# Mutations in a minibinder against a plant polygalacturonase

A histidine stands out on one strand of the modelled binding site, with a glutamate-bearing strand of the binder running alongside it. The target is a polygalacturonase sequence from Pentapetalae, possibly a single domain, and the binder has 78 residues. All structures and binding effects described here are computed, and no binder has been made or assayed.

Target sequence: MSLLYDLKPNDYIMFMLHICIGSLGAGKSKDTVSGVLVNGAKLSGTTNGVRIKTWQGGSGYASNIRFQNIEMSNVTYPIIVDKSYCDQDKPCKEQSSAVQVKNVVYQNIKGTSASKVAVKFDCSKNYPCQGIILQNINLEAEASGESVEASCNNVREIQIGAVTPSCT

Starting binder: MKEEDSVNATFNAQKDGKEYEVDIDINISKDEDGKVTIKEKIESNSDDDELDIEDIGAEIKKYDDGEVEISFFGFSDN

The predicted pose of the binder on its target:
């Protein structure tokens, strides 16, 4: 039996917390979110860190959004935009409308990813994500000796300063 | 020993045609029994109007596995 002083408190926060913009456009609705600034969050142990989620076939926009000064620990998808969401009972069908994702800034984000894909932009081909800025991003693998990558599809992004992993 | 985490966000919200600058602080704590408590404080640039989480187009969800989601879903024009 260990002595009580051998059971040091864990200094890490053990909460499973993530932040989501959305979901937007479910049931072909017109939904708008604009002017969101998230500053100083600490996220740990979740599937998603900061997420923008839109449904195919919706309309409206998610715009002028800033995530800054965020630390992540053991998060599967630290930065994720998913615009391909549709009814799970059927294959996704290309739609004549989509929620626009534009003018989103990710600044000063650091920590560890539990998966190989630390940055994932899964944007729609007909309505790509625009005005995306990644500035001073440092995301590494949670597991020692492994690496992380960015998966960047149908996105127009600018990378400023050190960005790891970067869109190629 | 209590474990705590917090999220600070600012954004613009609308209610009844009025625009508000909103600051939200969400505190998440866990007691020794593993019970998770979520407290939010919402402040705006208006002293006369009370805003709750629904007024600012946001939601806090707690899932069965203990995950907490803070969602900003905005406003529908329909």
């Amino acid at each position: 039996m260990s002595l009580l002083y051998d059971l040091k408190p864990n200094d890490y926060i053990m909460f499973m917390l993530h932040i989501c913009i959305g979901s937007l456009g479910a049931g072909k609705s017109k939904d708008t979110v604009s002017g969101v600034l998230v500053n100083g969050a600490k996220l740990s142990g979740t599937t998603n860190g900061v997420r923008i989620k839109t449904w195919q076939g919706g309309s409206g926009y998610a715009s002028n959004i800033r995530f800054q000064n965020i630390e992540m620990s053991n998060v599967t998808y630290p930065i994720i935009v998913d615009k391909s969401y549709c009814d799970q009972d059927k294959p996704c069908k290309e739609q004549s409308s989509a929620v626009q994702v534009k003018n989103v800034v990710y600044q000063n984000i650091k920590g560890t990813s539990a998966s190989k894909v630390a940055v994932k932009f899964d944007c729609s081909k007909n309505y790509p994500c625009q005005g995306i800025i990644l500035q001073n991003i440092n995301l590494e693998a949670e597991a020692s000796g492994e690496s992380v990558e960015a998966s960047c599809n149908n996105v127009r992004e600018i990378q400023i300063g050190a960005v790891t992993p970067s869109c190629t | 020993m209590k474990e705590e985490d917090s999220v600070n966000a600012t954004f613009n919200a609308q209610k009844d045609g009025k625009e508000y600058e909103v600051d939200i602080d969400i505190n998440i704590s866990k007691d020794e029994d593993g019970k998770v408590t979520i407290k939010e404080k919402i402040e705006s640039n208006s002293d006369d109007d009370e805003l709750d989480i629904e007024d600012i187009g946001a939601e806090i969800k707690k899932y069965d596995d203990g995950e907490v989601e803070i969602s900003f879903f905005g406003f529908s024009d329909n």

The starting design pairs its backbone with the target's in several places. Binder strand 1 follows target L37 to N39, strand 5 follows target M16 to G22, and the loop beyond strand 5 meets target K30 and T32. Each trial makes one mutation in the parent, the best design up to that point, and is compared with it. Mutated positions always belong to the binder.

## Strand 1

Trial 1 changes N to M at position 8, and the grip on the target is predicted neither to tighten nor to loosen. Either residue forms a backbone hydrogen bond with target N39, an interaction that needs no particular side chain. Binder E3 gains contact with target I13, and binder F72 with target V36, to no evident benefit. The parent is retained.

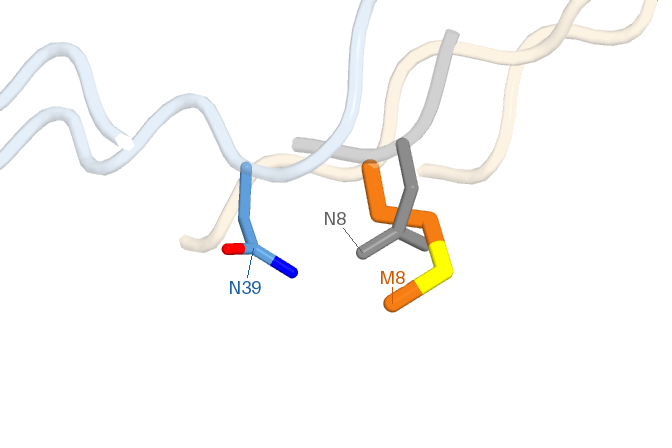
N to M at position 8 beside target N39, with the old side chain in gray, the new one in orange and target residues in blue. These views use one predicted model apiece and draw its polar contacts as dashes; only those that persist from model to model count as bonds in the text.

Trial 2 changes E to K at position 3, and the computed verdict on binding is steady. The glutamate rests against target F15, whereas the lysine rests against target I13. Both partners are nonpolar, which may explain why reversing the charge matters so little. The mutation is not kept.

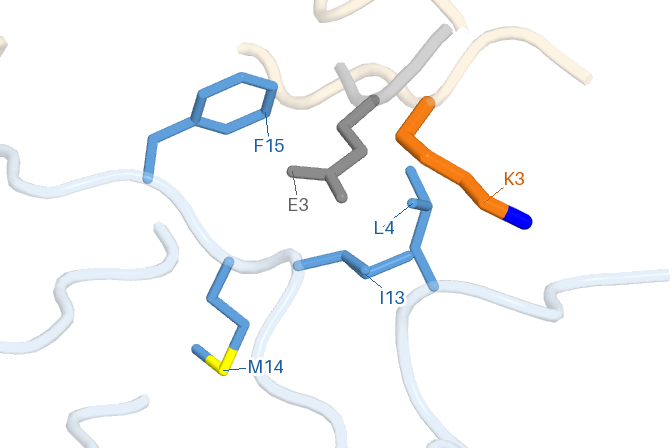
E to K at position 3, with target I13, M14 and F15.

Trial 3 has the binder take on D to W at position 5, and the predicted result is a loss of binding. The aspartate lies against target F15 and K42, but the tryptophan variant cannot be placed on the target with confidence. A bulky indole may not fit there, and it gives up a negative charge near the lysine. D5 stays.

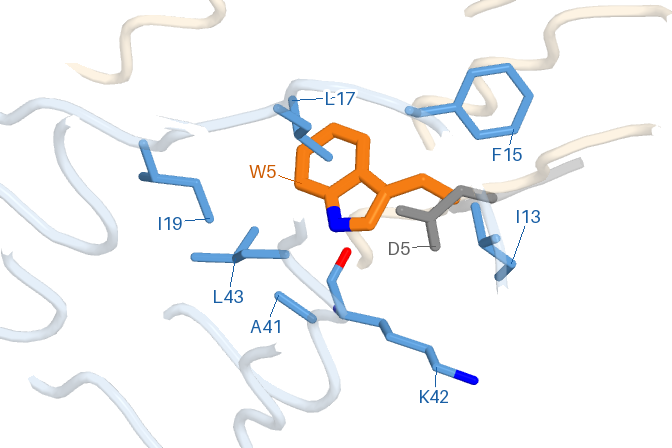
D to W at position 5, with the variant laid onto the earlier design's pose near target F15, L17, K42 and L43.

In trial 4, N to K at position 12 renders the modelled binder stickier toward the target. The asparagine only grazes target S34 and G35, while the lysine forms a backbone hydrogen bond with G35. The pose shifts, and binder D5 gains contact with target L43 and hydrogen bonds to the backbone of target L17 and S44. Binder D5, E67 and I70 lose contact with target F15, T46 and L17, respectively. The benefit plausibly comes from better seating along strand 1, since no contact points to a role for the new charge. This variant becomes the parent.

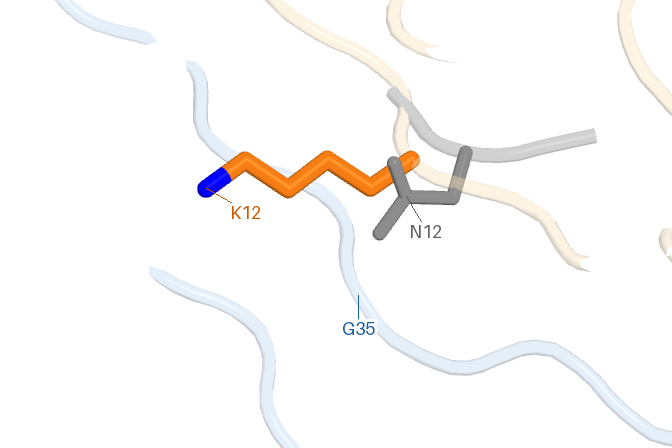
N to K at position 12, with target G35.

## Strand 5 and strand 1

When trial 5 applies G to L at position 66, the association with the target is expected to weaken sharply. The glycine, in strand 5, just brushes target M14, F15 and M16, and the leucine variant has no reliable placement. There may be too little room for a side chain, or the backbone may need a conformation that glycine adopts most easily. The mutation is discarded.

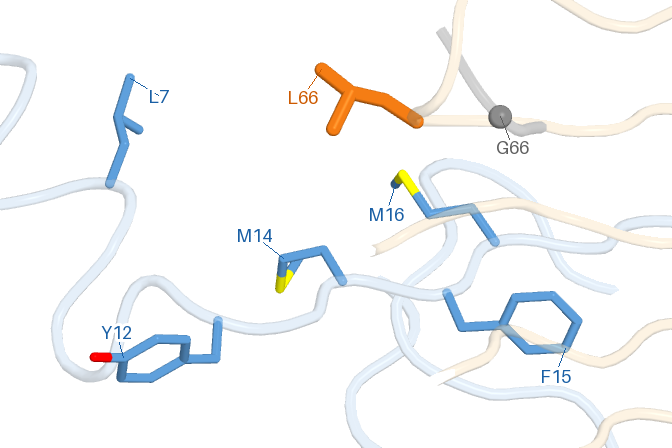
G to L at position 66, with target M14, F15 and M16.

Trial 6 changes F to Y at position 72, and the predicted grip loosens. The phenylalanine pairs its backbone with target C20 and G22 and lies against target I21 and V36. With tyrosine, the binding mode becomes uncertain. The added hydroxyl probably suits these nonpolar neighbors poorly, because burying it without a hydrogen-bond partner is costly. F72 stays.

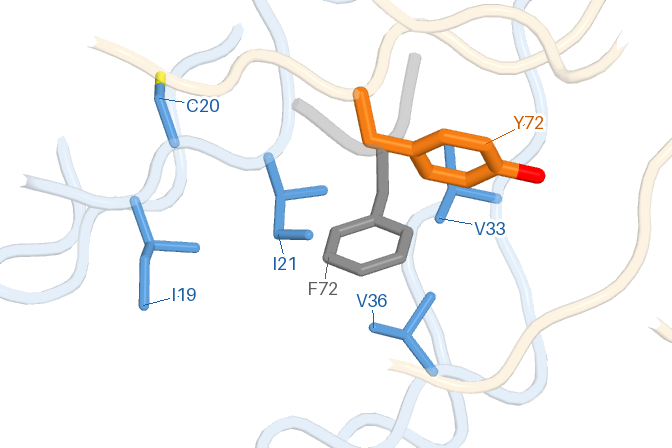
F to Y at position 72, with target C20, I21 and V36.

Trial 7 returns to strand 1 with K to P at position 12, and computed binding worsens. Proline touches target S34 and G35 but loses the lysine's backbone hydrogen bond with G35. The pose shifts, and binder D5 loses its links to target L43 and the backbone of L17 and S44. Binder E67, I70 and F72 gain contact with target T46, L17 and I19, without making up the difference. Proline lacks an amide hydrogen and restricts the backbone, so it likely disrupts the pairing. K12 stays.

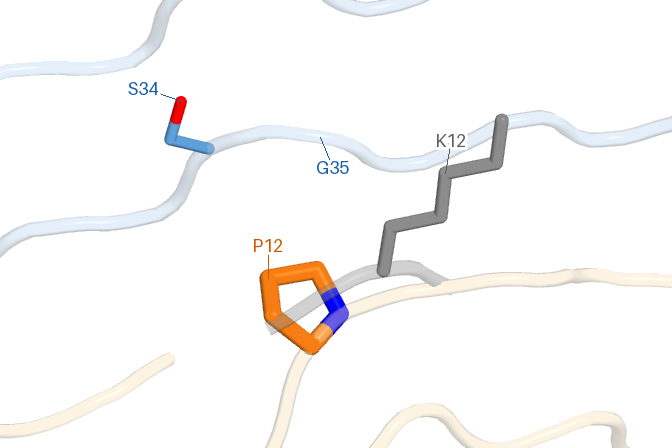
K to P at position 12, with target S34 and G35.

## Strand 3

Were the binder to adopt E to D at position 40, as in trial 8, the expected result would be a loss of binding. Neither residue keeps a consistent contact with the target. However, binder D5 again loses its links to target L17, L43 and S44, while binder E3, E67 and I70 gain contact with target F15, T46 and L17. The effect seems indirect, perhaps through the binder's own fold. The parent is unchanged.

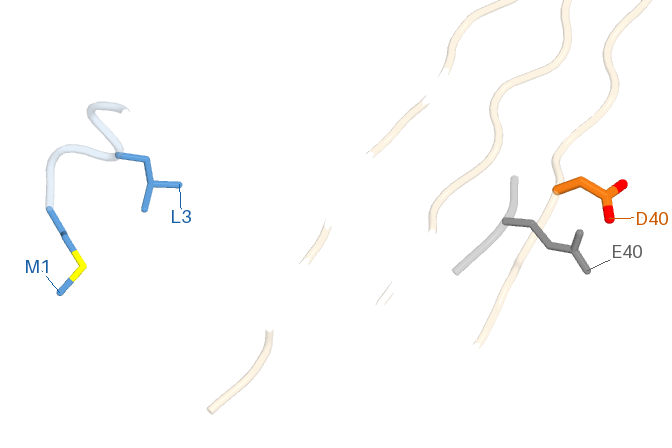
E to D at position 40, with target M1 and L3.

In trial 9, E to I at position 40 makes the modelled binder far less sticky toward the target. The glutamate has no lasting target contact to lose, yet the isoleucine variant yields no trustworthy pose. The contacts do not explain this. Since both a shorter acid and a nonpolar residue fare worse, glutamate's length and polarity may both matter, and E40 stays.

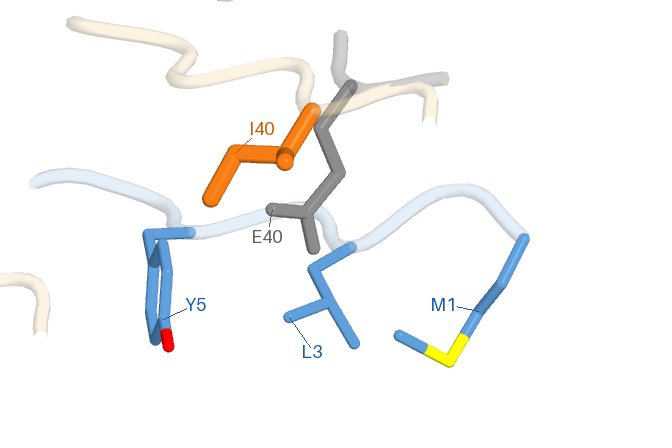
E to I at position 40, with target M1, L3 and Y5.

With K to I at position 35 in trial 10, binding is predicted to weaken. Neither side chain engages the target consistently. Binder D5 trades its links to target L17, L43 and S44 for a hydrogen bond to the backbone of target K42, and binder E3 and E67 gain contact with target F15 and T46. How the mutation causes these distant changes is unclear. It is not carried forward.

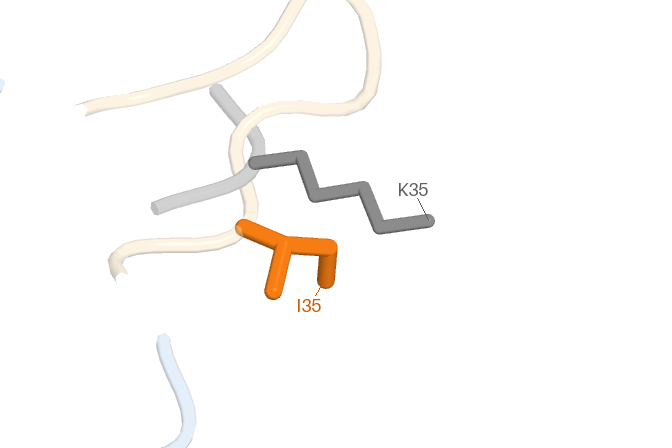
K to I at position 35, with the old binder laid onto the new pose and no target residue close enough to draw.

## Strand 5 at target H18 and C20

Trial 11 changes I to L at position 70, and the predicted grip tightens greatly. Both residues pair their backbone with target H18 and C20, and the leucine actually loses the isoleucine's contact with target I19. The contacts therefore do not account for the gain. Moving the side chain's branch point away from the backbone may let this nonpolar residue settle more comfortably. This variant becomes the parent.

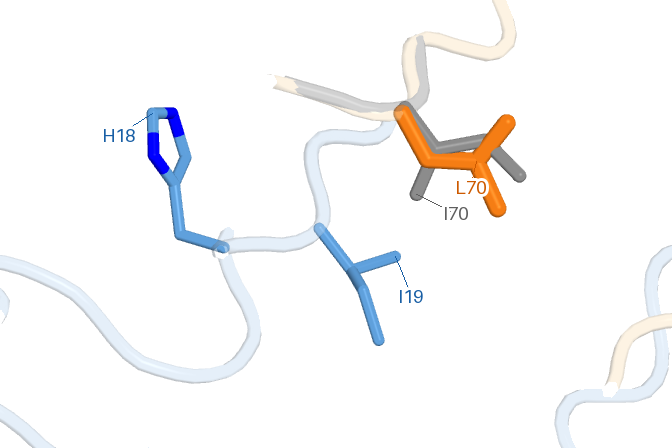
I to L at position 70, with target H18 and I19.

Trial 12 changes L to E at position 70, and the computed verdict is much worse binding. The leucine pairs with target H18 and C20, whereas the glutamate variant finds no dependable pose. Isoleucine here has touched target L17 and I19 in earlier designs, which suggests nonpolar surroundings where a carboxylate would be costly to bury. L70 stays.

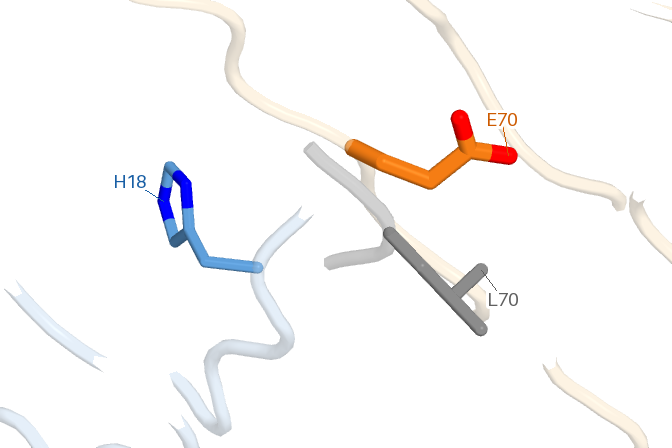
L to E at position 70, with the variant laid onto the earlier design's pose beside target H18.

## Strand 1 along target G35 to K42

Trial 13 introduces F to S at position 11, and the predicted result is a loss of binding. The phenylalanine lies against target V36, while the serine only skims G35 and V36. Neighboring binder K12 loses its backbone hydrogen bond with target G35, although binder G66 gains one with target M16. The ring probably supplies nonpolar bulk that steadies this end of the strand. F11 stays.

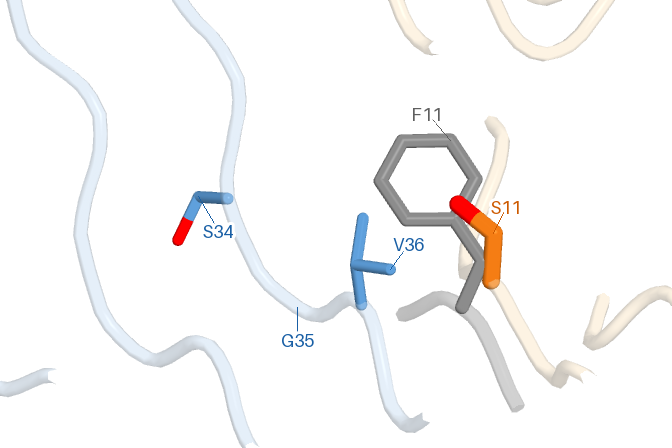
F to S at position 11, with target S34, G35 and V36.

In trial 14, N to F at position 8 leaves the modelled binder much less sticky toward the target. The asparagine now pairs its backbone with target N39 and G40, but the phenylalanine makes only glancing contact with them. The pose shifts, binder D5 loses contacts with target L17, L43 and S44, and binder E67 gains one with target T46. Flexible methionine is tolerated here in the starting design, so the likely problem is the ring's rigid bulk. The mutation is discarded.

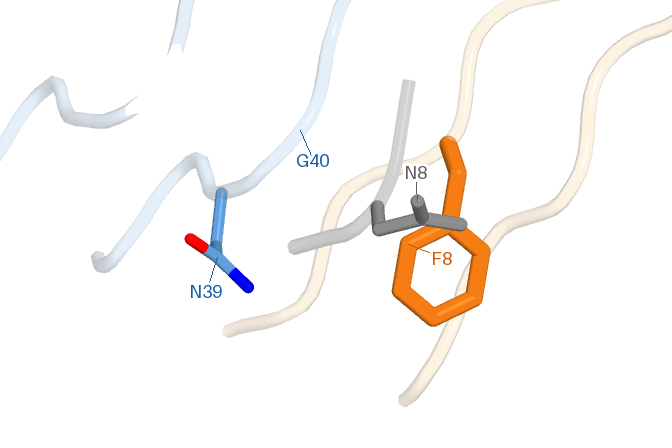
N to F at position 8, with target N39 and G40.

When S to Y at position 6 is applied in trial 15, the association is expected to strengthen. The serine contributes only backbone pairing with target K42. Tyrosine preserves that pairing and also lies across target G40, A41 and K42. Glycine and alanine leave open surface for a flat ring to cover, which plausibly explains the gain. This variant becomes the parent.

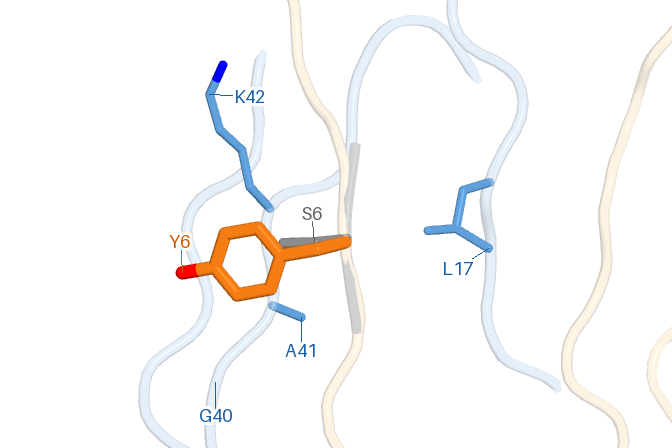
S to Y at position 6, with target G40, A41 and K42.

Trial 16 changes F to N at position 11, and the predicted grip loosens. Asparagine still touches target V36, as phenylalanine does, and the only contact lost is a distant one between binder N78 and target S29. Together with the serine result, this suggests that V36 is better matched by a large nonpolar partner than a small polar one. The parent is retained.

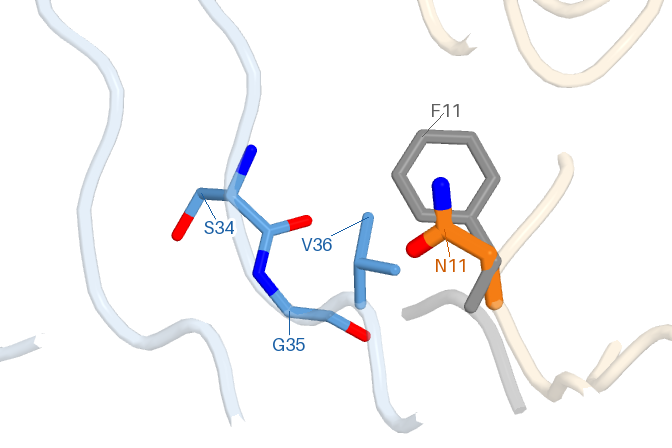
F to N at position 11, with target S34, G35 and V36.

## Strand 3 and the terminal loop

Trial 17 changes I to V at position 38 in strand 3, and computed binding holds steady. Neither residue has a persistent target contact, and binder N78 loses touch with target S29 at no evident cost. Valine keeps the branched, nonpolar character of isoleucine, which may be all this position requires. The mutation is not kept.

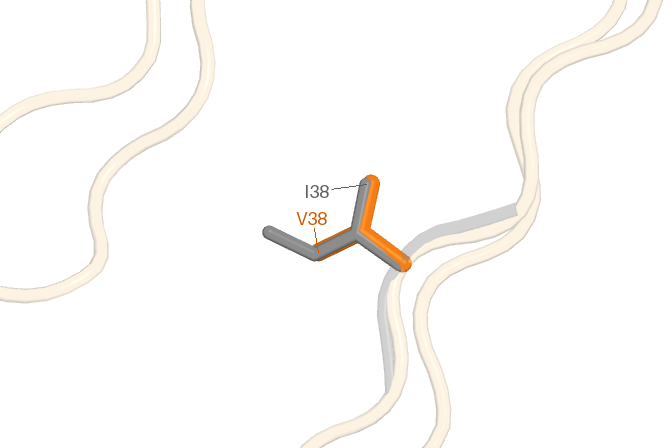
I to V at position 38, with no target residue close enough to draw.

Were the binder to take on F to I at position 75, as in trial 18, no change in binding would be expected. Both loop residues form a backbone hydrogen bond with target T32, so the ring appears dispensable. Binder E3 and D5 lose contact with target F15, and binder N78 with target S29, with little consequence. The parent is unchanged.

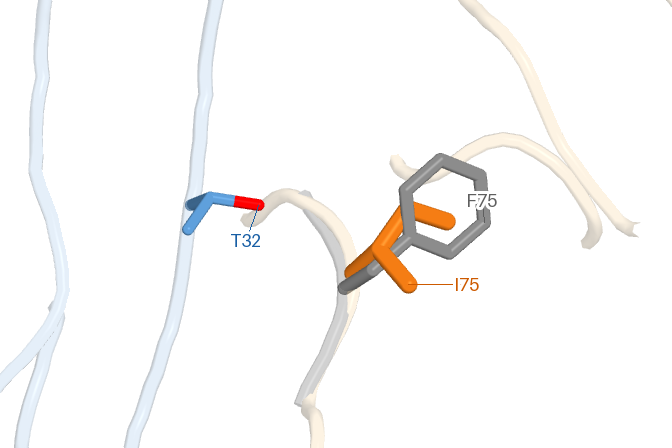
F to I at position 75, with target T32.

## The resulting design

The best design carries N to K at position 12, I to L at position 70 and S to Y at position 6. It is predicted to bind far better than the starting design, and its interface is modelled with confidence.

Final binder: MKEEDYVNATFKAQKDGKEYEVDIDINISKDEDGKVTIKEKIESNSDDDELDIEDIGAEIKKYDDGEVELSFFGFSDN

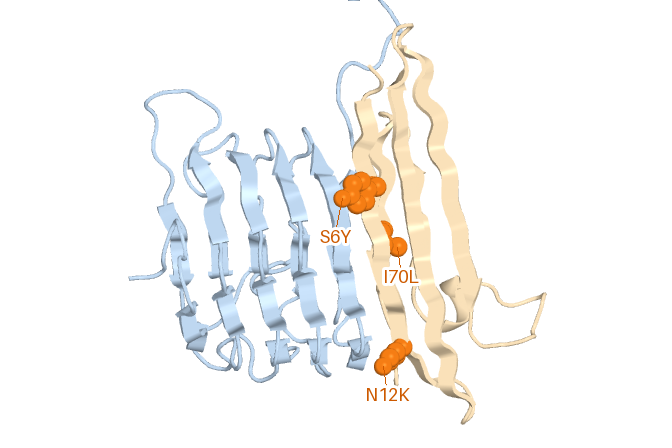
The whole final complex, with the target in pale blue, the binder in pale orange and the side chains that differ from the start as orange spheres.

## What the target wants from a binder

The predictions favor continuous backbone pairing. Binder positions 6, 8, 10 and 12 pair along target G35 to K42, positions 68, 70 and 72 along target M16 to G22, and positions 75 and 77 with target T32 and K30.

On strand 1, the favored side chains are a small acid at position 5 near target K42 to S44, tyrosine at 6 over target G40 and A41, phenylalanine at 11 against target V36, and lysine at 12. On strand 5, they are glycine at 66, leucine at 70, and phenylalanine at 72 against target I21 and V36. Binder E67 and E69 hydrogen-bond to target H18, and binder D77 forms a salt bridge with target K30, although no trial tests these residues.

The predictions disfavor bulky replacements at positions 5 and 66, a rigid ring at 8, small polar residues at 11, proline at 12, an acid at 70 and a ring hydroxyl at 72. Positions 3, 38 and 75 tolerate the substitutions tried. Binder K35 and E40 are best preserved, because replacing them weakens predicted binding even though neither makes consistent contact with the target.